# Tuning a minibinder against a bacterial SDR oxidoreductase

The target is a bacterial oxidoreductase of the short-chain dehydrogenase/reductase (SDR) family, possibly just one domain of it. Its binding site is an exposed β-strand flanked by helices rich in nonpolar side chains.

Target sequence: MQSAINAALEALVRGLALEYAPLRVNAVSPGLLRTPLWEGMDVTARERMYEAATQRLPVGRVGEAADVAQAVLFVTGNAYATGTTVYVDGGGTIA

The 63-residue binder pairs its first strand with that target strand and lays its helix alongside, followed by a second strand.

Starting binder: QFILRQFFITVQVDDPKNPEKLPELVKVLFKVIKELLEEAEKEAEEEGEEEVFVVFLNVSYNQ

Modelled complex:
């Protein structure tokens, strides 16, 4: 399910970037982030989730909103970037 | 098992004399993304999975 949705969205981004050129169309796909979304979760469970991710992820930490924002700024400001999906997940897709 | 997925889709208008295509592109994006998410939700229910997908659309103009 997850990879099928990712593949469909990646293909959509590529197709629209081509069809609607010179408009640029890109995507950024984050991994696990420290976000307010998890603050309703039990504190012990939340910290265990973050610690498990820290141990698993190649970069050795959970992501932050700023990590993703940098990728968004890149695709927004780089006029040569179109049709690409940037994964900002600390290596989660390969770990 | 609960899974949260986020995607940011960015559209950049680098040449302001071509903004006429932007409304059509946004409409197509909403339509296709909505259809994909509805299909994914249907399949997740049939497989007994819980996934939440959030897609953010960012449109910006370069000067």
């Amino acid at each position: 399910m997850q990879s099928a949705i990712n593949a469909a969205l990646e293909a959509l981004v590529r197709g629209l970037a081509l069809e609607y050129a010179p408009l640029r169309v890109n995507a950024v796909s984050p991994g696990l982030l420290r976000t307010p979304l998890w603050e309703g979760m039990d504190v012990t469970a939340r910290e265990r989730m973050y610690e498990a991710a820290t141990q698993r992820l190649p970069v050795g930490r959970v992501g932050e909103a700023a990590d993703v924002a940098q990728a968004v700024l890149f695709v927004t400001g780089n006029a040569y970037a179109t049709g690409t999906t940037v994964y900002v997940d600390g290596g989660g897709t390969i770990a | 098992q609960f899974i949260l997925r986020q995607f940011f889709i960015t559209v950049q208008v680098d040449d302001p004399k071509n903004p006429e295509k932007l409304p059509e592109l946004v409409k197509v994006l909403f339509k296709v993304i909505k259809e994909l998410l509805e299909e994914a939700e249907k399949e997740a229910e049939e497989e007994g999975e819980e996934e939440v997908f959030v897609v953010f659309l960012n449109v910006s103009y370069n000067q």

All structures and binding effects described here are computed, not measured. Each design is compared with the baseline, the best binder so far.

## E43D

What does E43D mean for binding? Predicted binding is unaltered, and the baseline stays. Glu43, on the binder's helix, only grazes target Met1. The shorter Asp keeps the charge and settles against Met1, to no evident benefit.

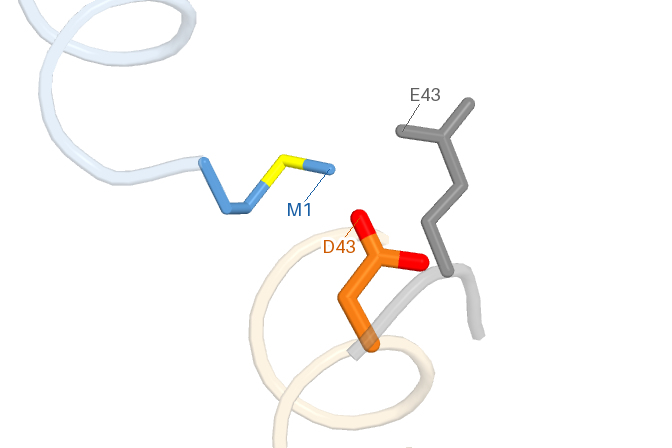
E43D beside target Met1, with the old side chain gray, the new one orange and the target blue. Throughout, dashed lines are the polar contacts of just the one model drawn; a bond that most other predictions lack is treated as absent in the text.

## F8Y/Q12N/N18Y

Is there any binding penalty from F8Y/Q12N/N18Y? None is predicted, and no bonus either, so the design is set aside. In the binder's first strand, Tyr8 and Asn12 preserve the backbone hydrogen bonds to target Val28 and Arg24. Tyr8 adds packing against Val28, and Tyr18 reaches from a loop to target Pro22, but the extra contact brings no net gain.

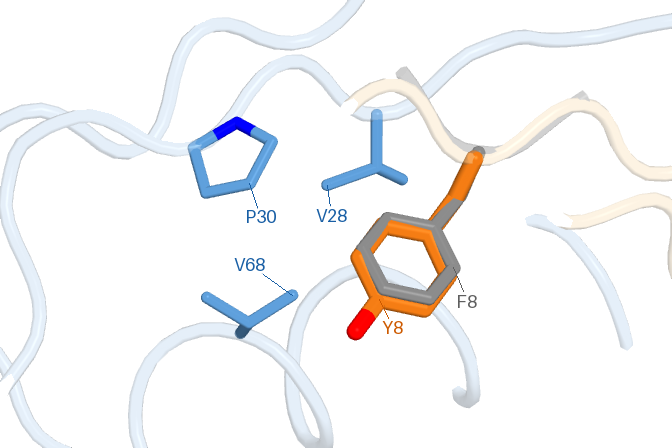
F8Y with target Val28, Pro30 and Val68.

## Q12L/E47Y/N62D

What is the expected outcome of Q12L/E47Y/N62D? Binding is probably much diminished: the design finds no reliable modelled position and is dropped. Binder Gln12 lies against target Arg24 and Thr76, while Glu47 on the helix and Asn62 on the second strand hardly reach the target. Leucine may suit those polar neighbours poorly, but its effect cannot be separated from the others.

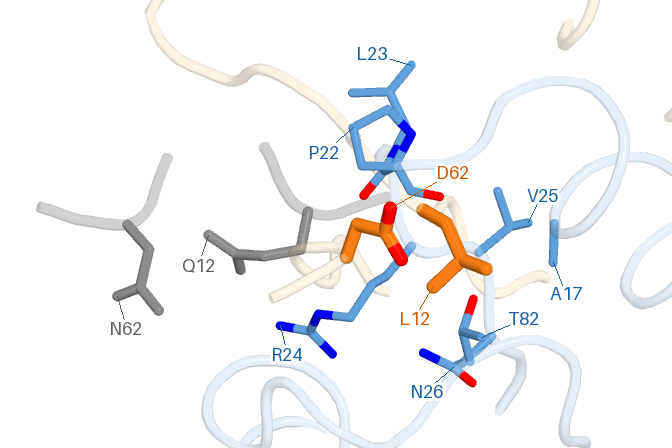
Q12L and N62D laid onto the baseline pose, with target residues including Leu23, Arg24 and Asn26.

## F7H/Q12N/L37E

Does F7H/Q12N/L37E weaken binding? No, predicted binding looks unaffected, and the baseline holds. In the first strand, His7 retains phenylalanine's contact with target Leu9 and trades packing on target Ser29 for a hydrogen bond, perhaps an even exchange. Binder Asn12 again preserves the strand pairing, and helix position 37 makes no lasting target contact either way.

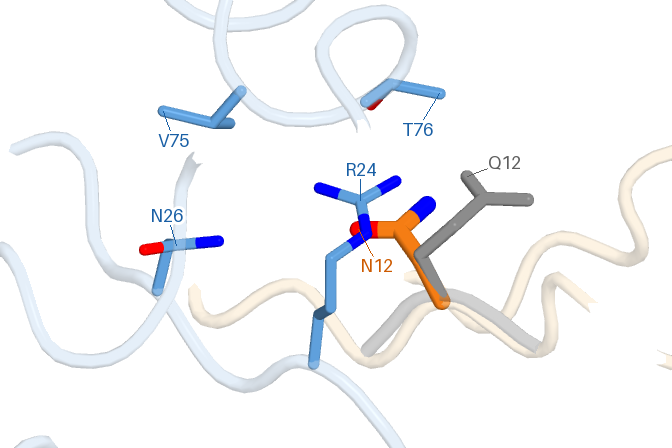
Q12N with target Arg24, Asn26, Val75 and Thr76.

## E24D

Should E24D count as a gain-of-binding substitution? No, it is predicted to be neutral and is not kept. Like Glu24, Asp24 on the binder's helix rests against target Tyr20. It also hydrogen-bonds to that tyrosine, though such bonds often gain little when water competes for them.

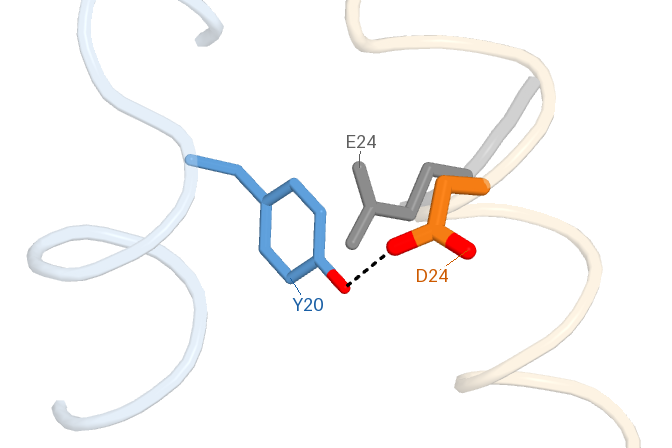
E24D beside target Tyr20.

## F2M

What is the binding consequence of F2M? Computed binding is essentially unaltered, so Phe2 stays. Its ring, at the start of the binder's first strand, meets target Trp38, whereas methionine finds no steady partner. This aromatic contact appears dispensable.

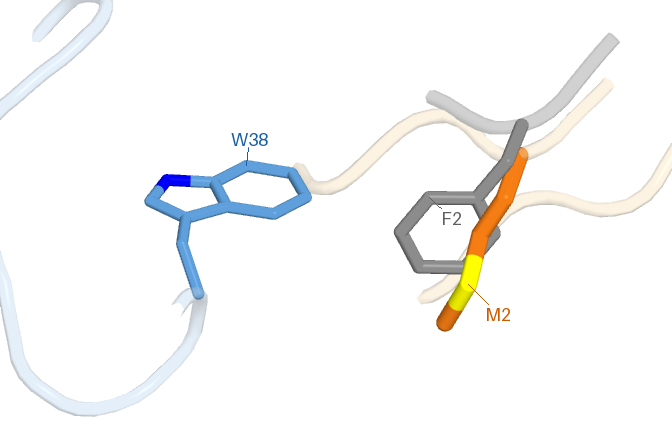
F2M beside target Trp38.

## K21Q/E43Y/E51D

Does K21Q/E43Y/E51D carry a binding penalty? Yes, a penalty is predicted, and the design is dropped. Lys21 on the binder's helix lies against target Tyr20 and hydrogen-bonds to the backbone of target Ala21; glutamine only brushes them. Tyr43 gains packing on target Met1, while second-strand Asp51 loses a faint touch on the target's first residues. The Lys21 contacts are the most visible loss, but this design does not isolate them.

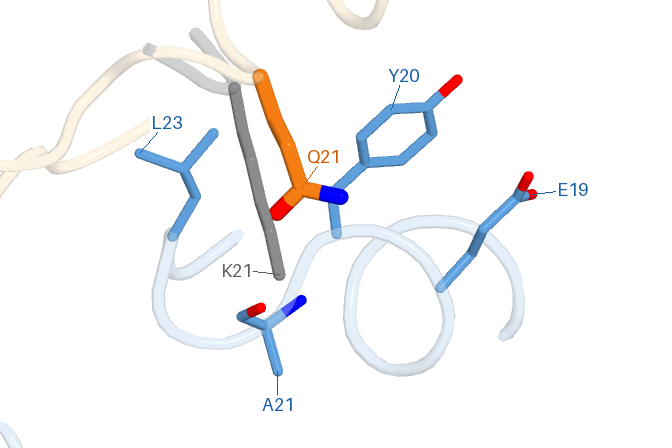
K21Q with target Glu19, Tyr20, Ala21 and Leu23.

## I9F/L25G/F53L

What should we expect from I9F/L25G/F53L? Predicted binding falls sharply, with no convincing complex, so the baseline stays. Leu25 on the binder's helix nestles among target Leu16, Tyr20 and Leu23. Glycine would remove that hydrophobic packing and could loosen the helix. The strand substitutions may also matter: Phe9 adds bulk where isoleucine skims the target strand, and Leu53 replaces a ring that meets target Ile5.

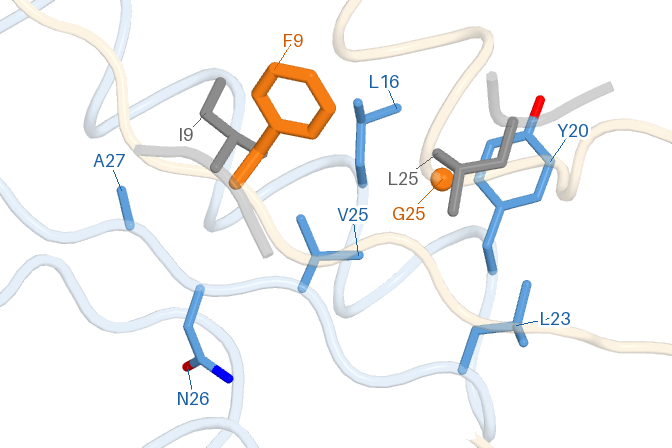
L25G and I9F laid onto the baseline pose, with target Leu16, Tyr20, Leu23 and Val25 to Ala27.

## F2A/F8M/L22P

Is binding weakened by F2A/F8M/L22P? No, it looks unaffected in the prediction, and the baseline is retained. Binder Ala2 gives up target Trp38, and Met8 loses the packing on target Pro30 and Val68 while keeping its backbone bond to Val28. On the helix, Pro22 gains contact with target Leu23 as Leu25 loses it. A new backbone hydrogen bond from binder Gln6 to target Ser29 may help offset the losses.

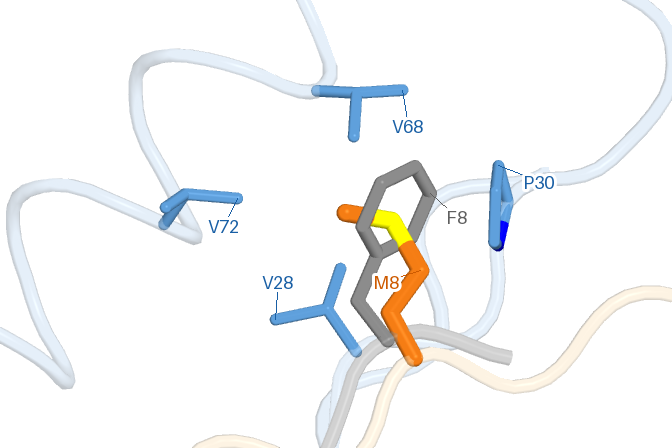
F8M with target Val28, Pro30, Val68 and Val72.

## F2Y

Is F2Y a gain-of-binding substitution? No, its modelled effect is neutral, and it is not adopted. Binder Tyr2 keeps the contact with target Trp38 and also reaches Met41. Adding contact here seems to matter as little as removing it.

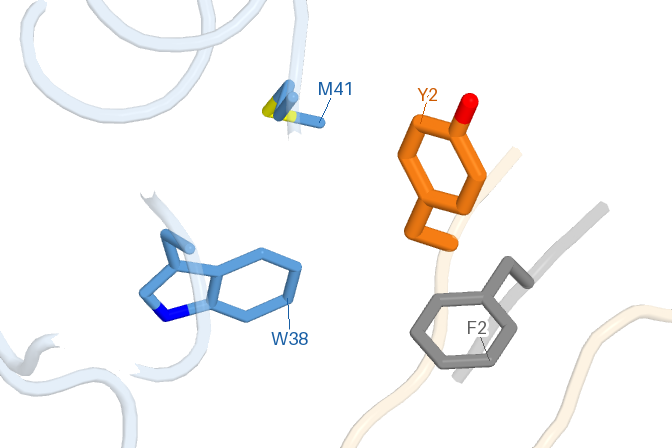
F2Y with target Trp38 and Met41.

## E24M

How does E24M affect binding? It leaves predicted binding unaltered, and the baseline stands. Methionine leans on target Tyr20 as glutamate does, suggesting that this helix position does not need a negative charge.

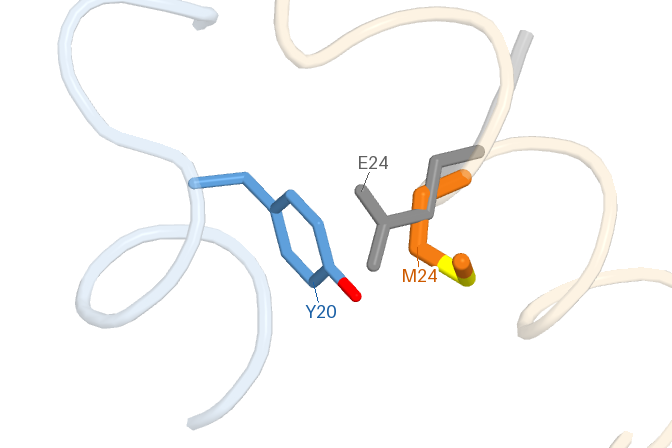
E24M beside target Tyr20.

## Q12D/V13F/S60Q

Any binding penalty from Q12D/V13F/S60Q? Yes, a large predicted one: no dependable bound arrangement emerges, and the design is discarded. Binder Gln12 pairs with target Arg24, Val13 sits against target Leu23, and second-strand Ser60 skims target Thr76. Aspartate is a poor strand former and phenylalanine may crowd Leu23, so either could upset the pairing, though neither is tested alone.

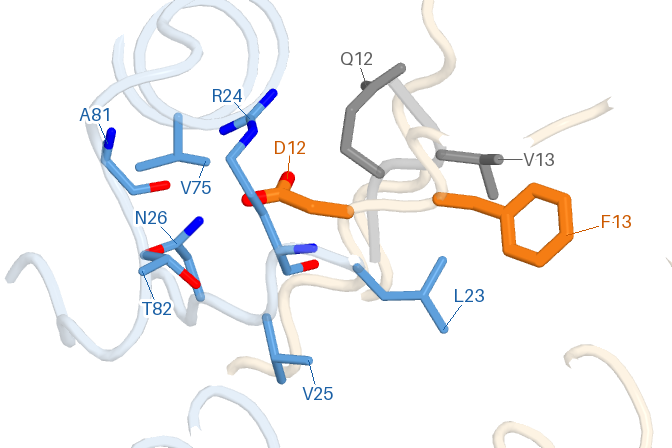
Q12D and V13F laid onto the baseline pose, with target residues including Leu23, Arg24 and Val75.

## I9Q/L22F/E43Q

What outcome is expected for I9Q/L22F/E43Q? Probably far weaker binding, as the modelled binder has no well-defined placement; the baseline remains. All three original residues touch the target only lightly, so their contacts do not explain the result. A polar Gln9 in the strand or a bulky Phe22 near target Leu23 might disturb the binder's fold or fit.

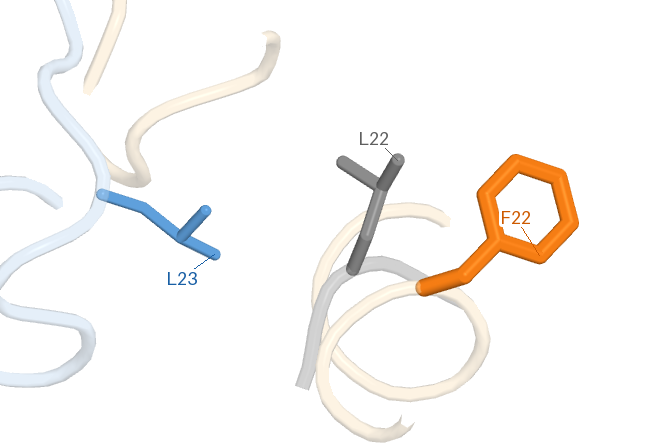
L22F laid onto the baseline pose beside target Leu23.

## K21A

Does K21A weaken binding? No, computed binding looks unaffected, and Lys21 is retained. Alanine loses the hydrogen bond to target Ala21 and most of the contact with target Tyr20. Losing those contacts is therefore unlikely to explain the K21Q/E43Y/E51D penalty by itself.

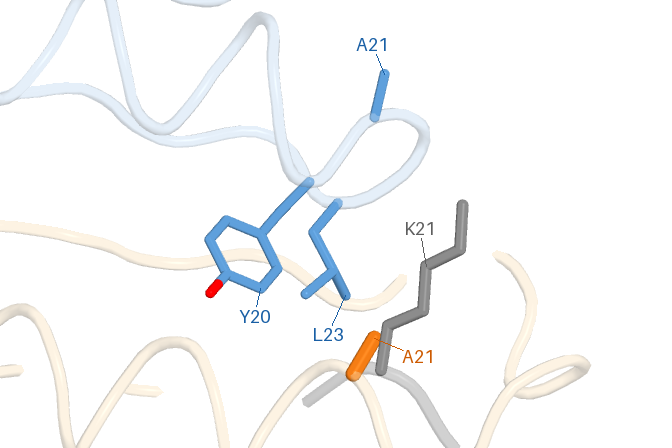
K21A with target Tyr20, Ala21 and Leu23.

## Q12T

Should Q12T be considered a gain-of-binding substitution? Yes, it gains predicted binding and becomes the baseline. Binder Thr12 keeps glutamine's backbone bond to target Arg24 and its packing on Arg24 and Thr76. Elsewhere, binder Gln6 picks up target Leu37, while Thr10 loses a hydrogen bond to target Asn26. These shifts offer no clear explanation. Threonine is β-branched and favors strands, so it may steady the paired backbone.

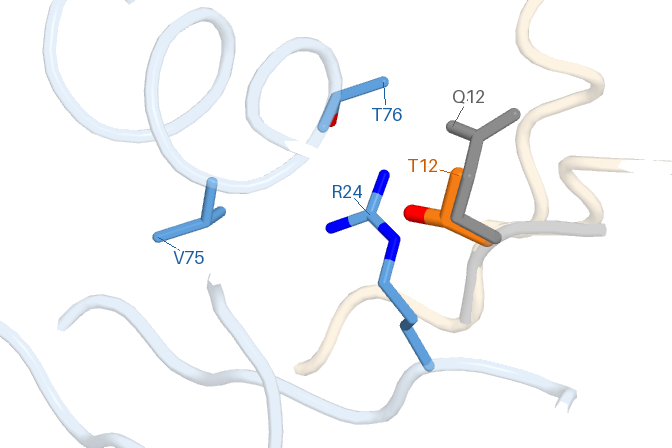
Q12T with target Arg24, Val75 and Thr76.

## Q1S/E24K/L37E

What does Q1S/E24K/L37E do to binding? Predicted binding is enhanced, and all three substitutions join Thr12 in the baseline. Binder positions 1 and 37 have no steady target contact before or after. In the Q12T baseline, Glu24 packs against and hydrogen-bonds to target Tyr20, which Lys24 hardly reaches.

Along the first strand, binder Arg5, Phe8 and Ile9 gain packing on target Ile5, Val72 and Leu9, respectively, while Gln6 and Phe7 shed some contacts. The benefit may come from a subtle reseating of the strand, and no single substitution can be credited.

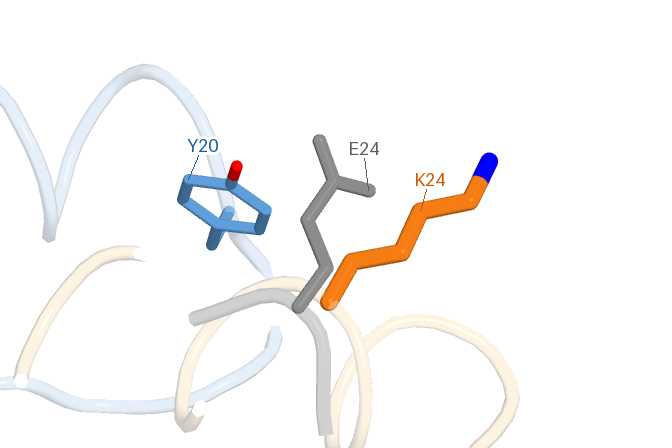
E24K beside target Tyr20.

## F8Y

Is there a binding penalty from F8Y alone? None is predicted, nor any bonus, so Phe8 stays. Binder Tyr8 keeps the backbone bond to target Val28 and the packing on Pro30, Val68 and Val72. The hydroxyl seems tolerated but finds no hydrogen-bond partner on the target.

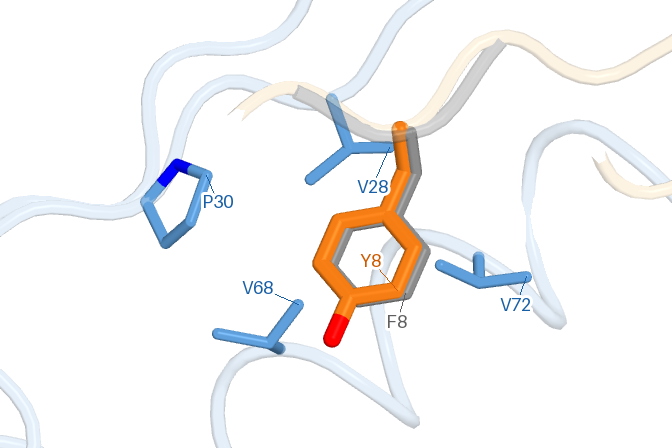
F8Y with target Val28, Pro30, Val68 and Val72.

## The resulting binder: Q1S/Q12T/E24K/L37E

The best design carries Q1S/Q12T/E24K/L37E. It is predicted to bind far better than the starting binder, with a confidently modelled interface.

Final binder: SFILRQFFITVTVDDPKNPEKLPKLVKVLFKVIKELEEEAEKEAEEEGEEEVFVVFLNVSYNQ

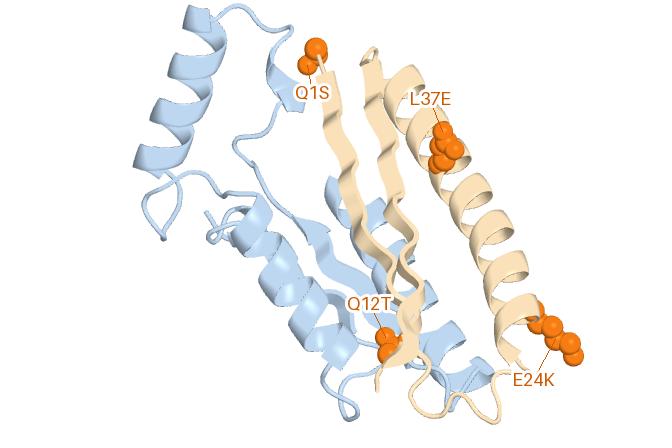
The final complex, with the target pale blue, the binder pale orange and side chains that differ from the start as orange spheres.

## What this target wants from a binder

The predictions favor a binder that extends the target's sheet, with backbone hydrogen bonds from binder positions 8, 10 and 12 to target Val28, Asn26 and Arg24. Small, strand-friendly threonine is the best residue tried at 12, and nearby Asp14 forms a salt bridge with target Arg24. An aromatic ring at 8 covers target Pro30, Val68 and Val72, although methionine is tolerated in one combination.

Beside the strand, the favored designs present a nonpolar face: binder Val13, Leu25, Leu29, Val32 and Leu36 cover the target surface running from Leu23 and Tyr20 through Leu16 and Leu12 to Ile5. Binder positions 2, 21 and 24 are permissive, and extra peripheral contacts earn little. Ser1, Lys24 and Glu37 are favored as a set, despite scarcely touching the target.

The predictions argue for caution with glycine at 25, leucine or aspartate at 12, added bulk at 13 or 22, and replacements for Ile9. Each appears in a design with a large predicted loss, though always alongside other substitutions.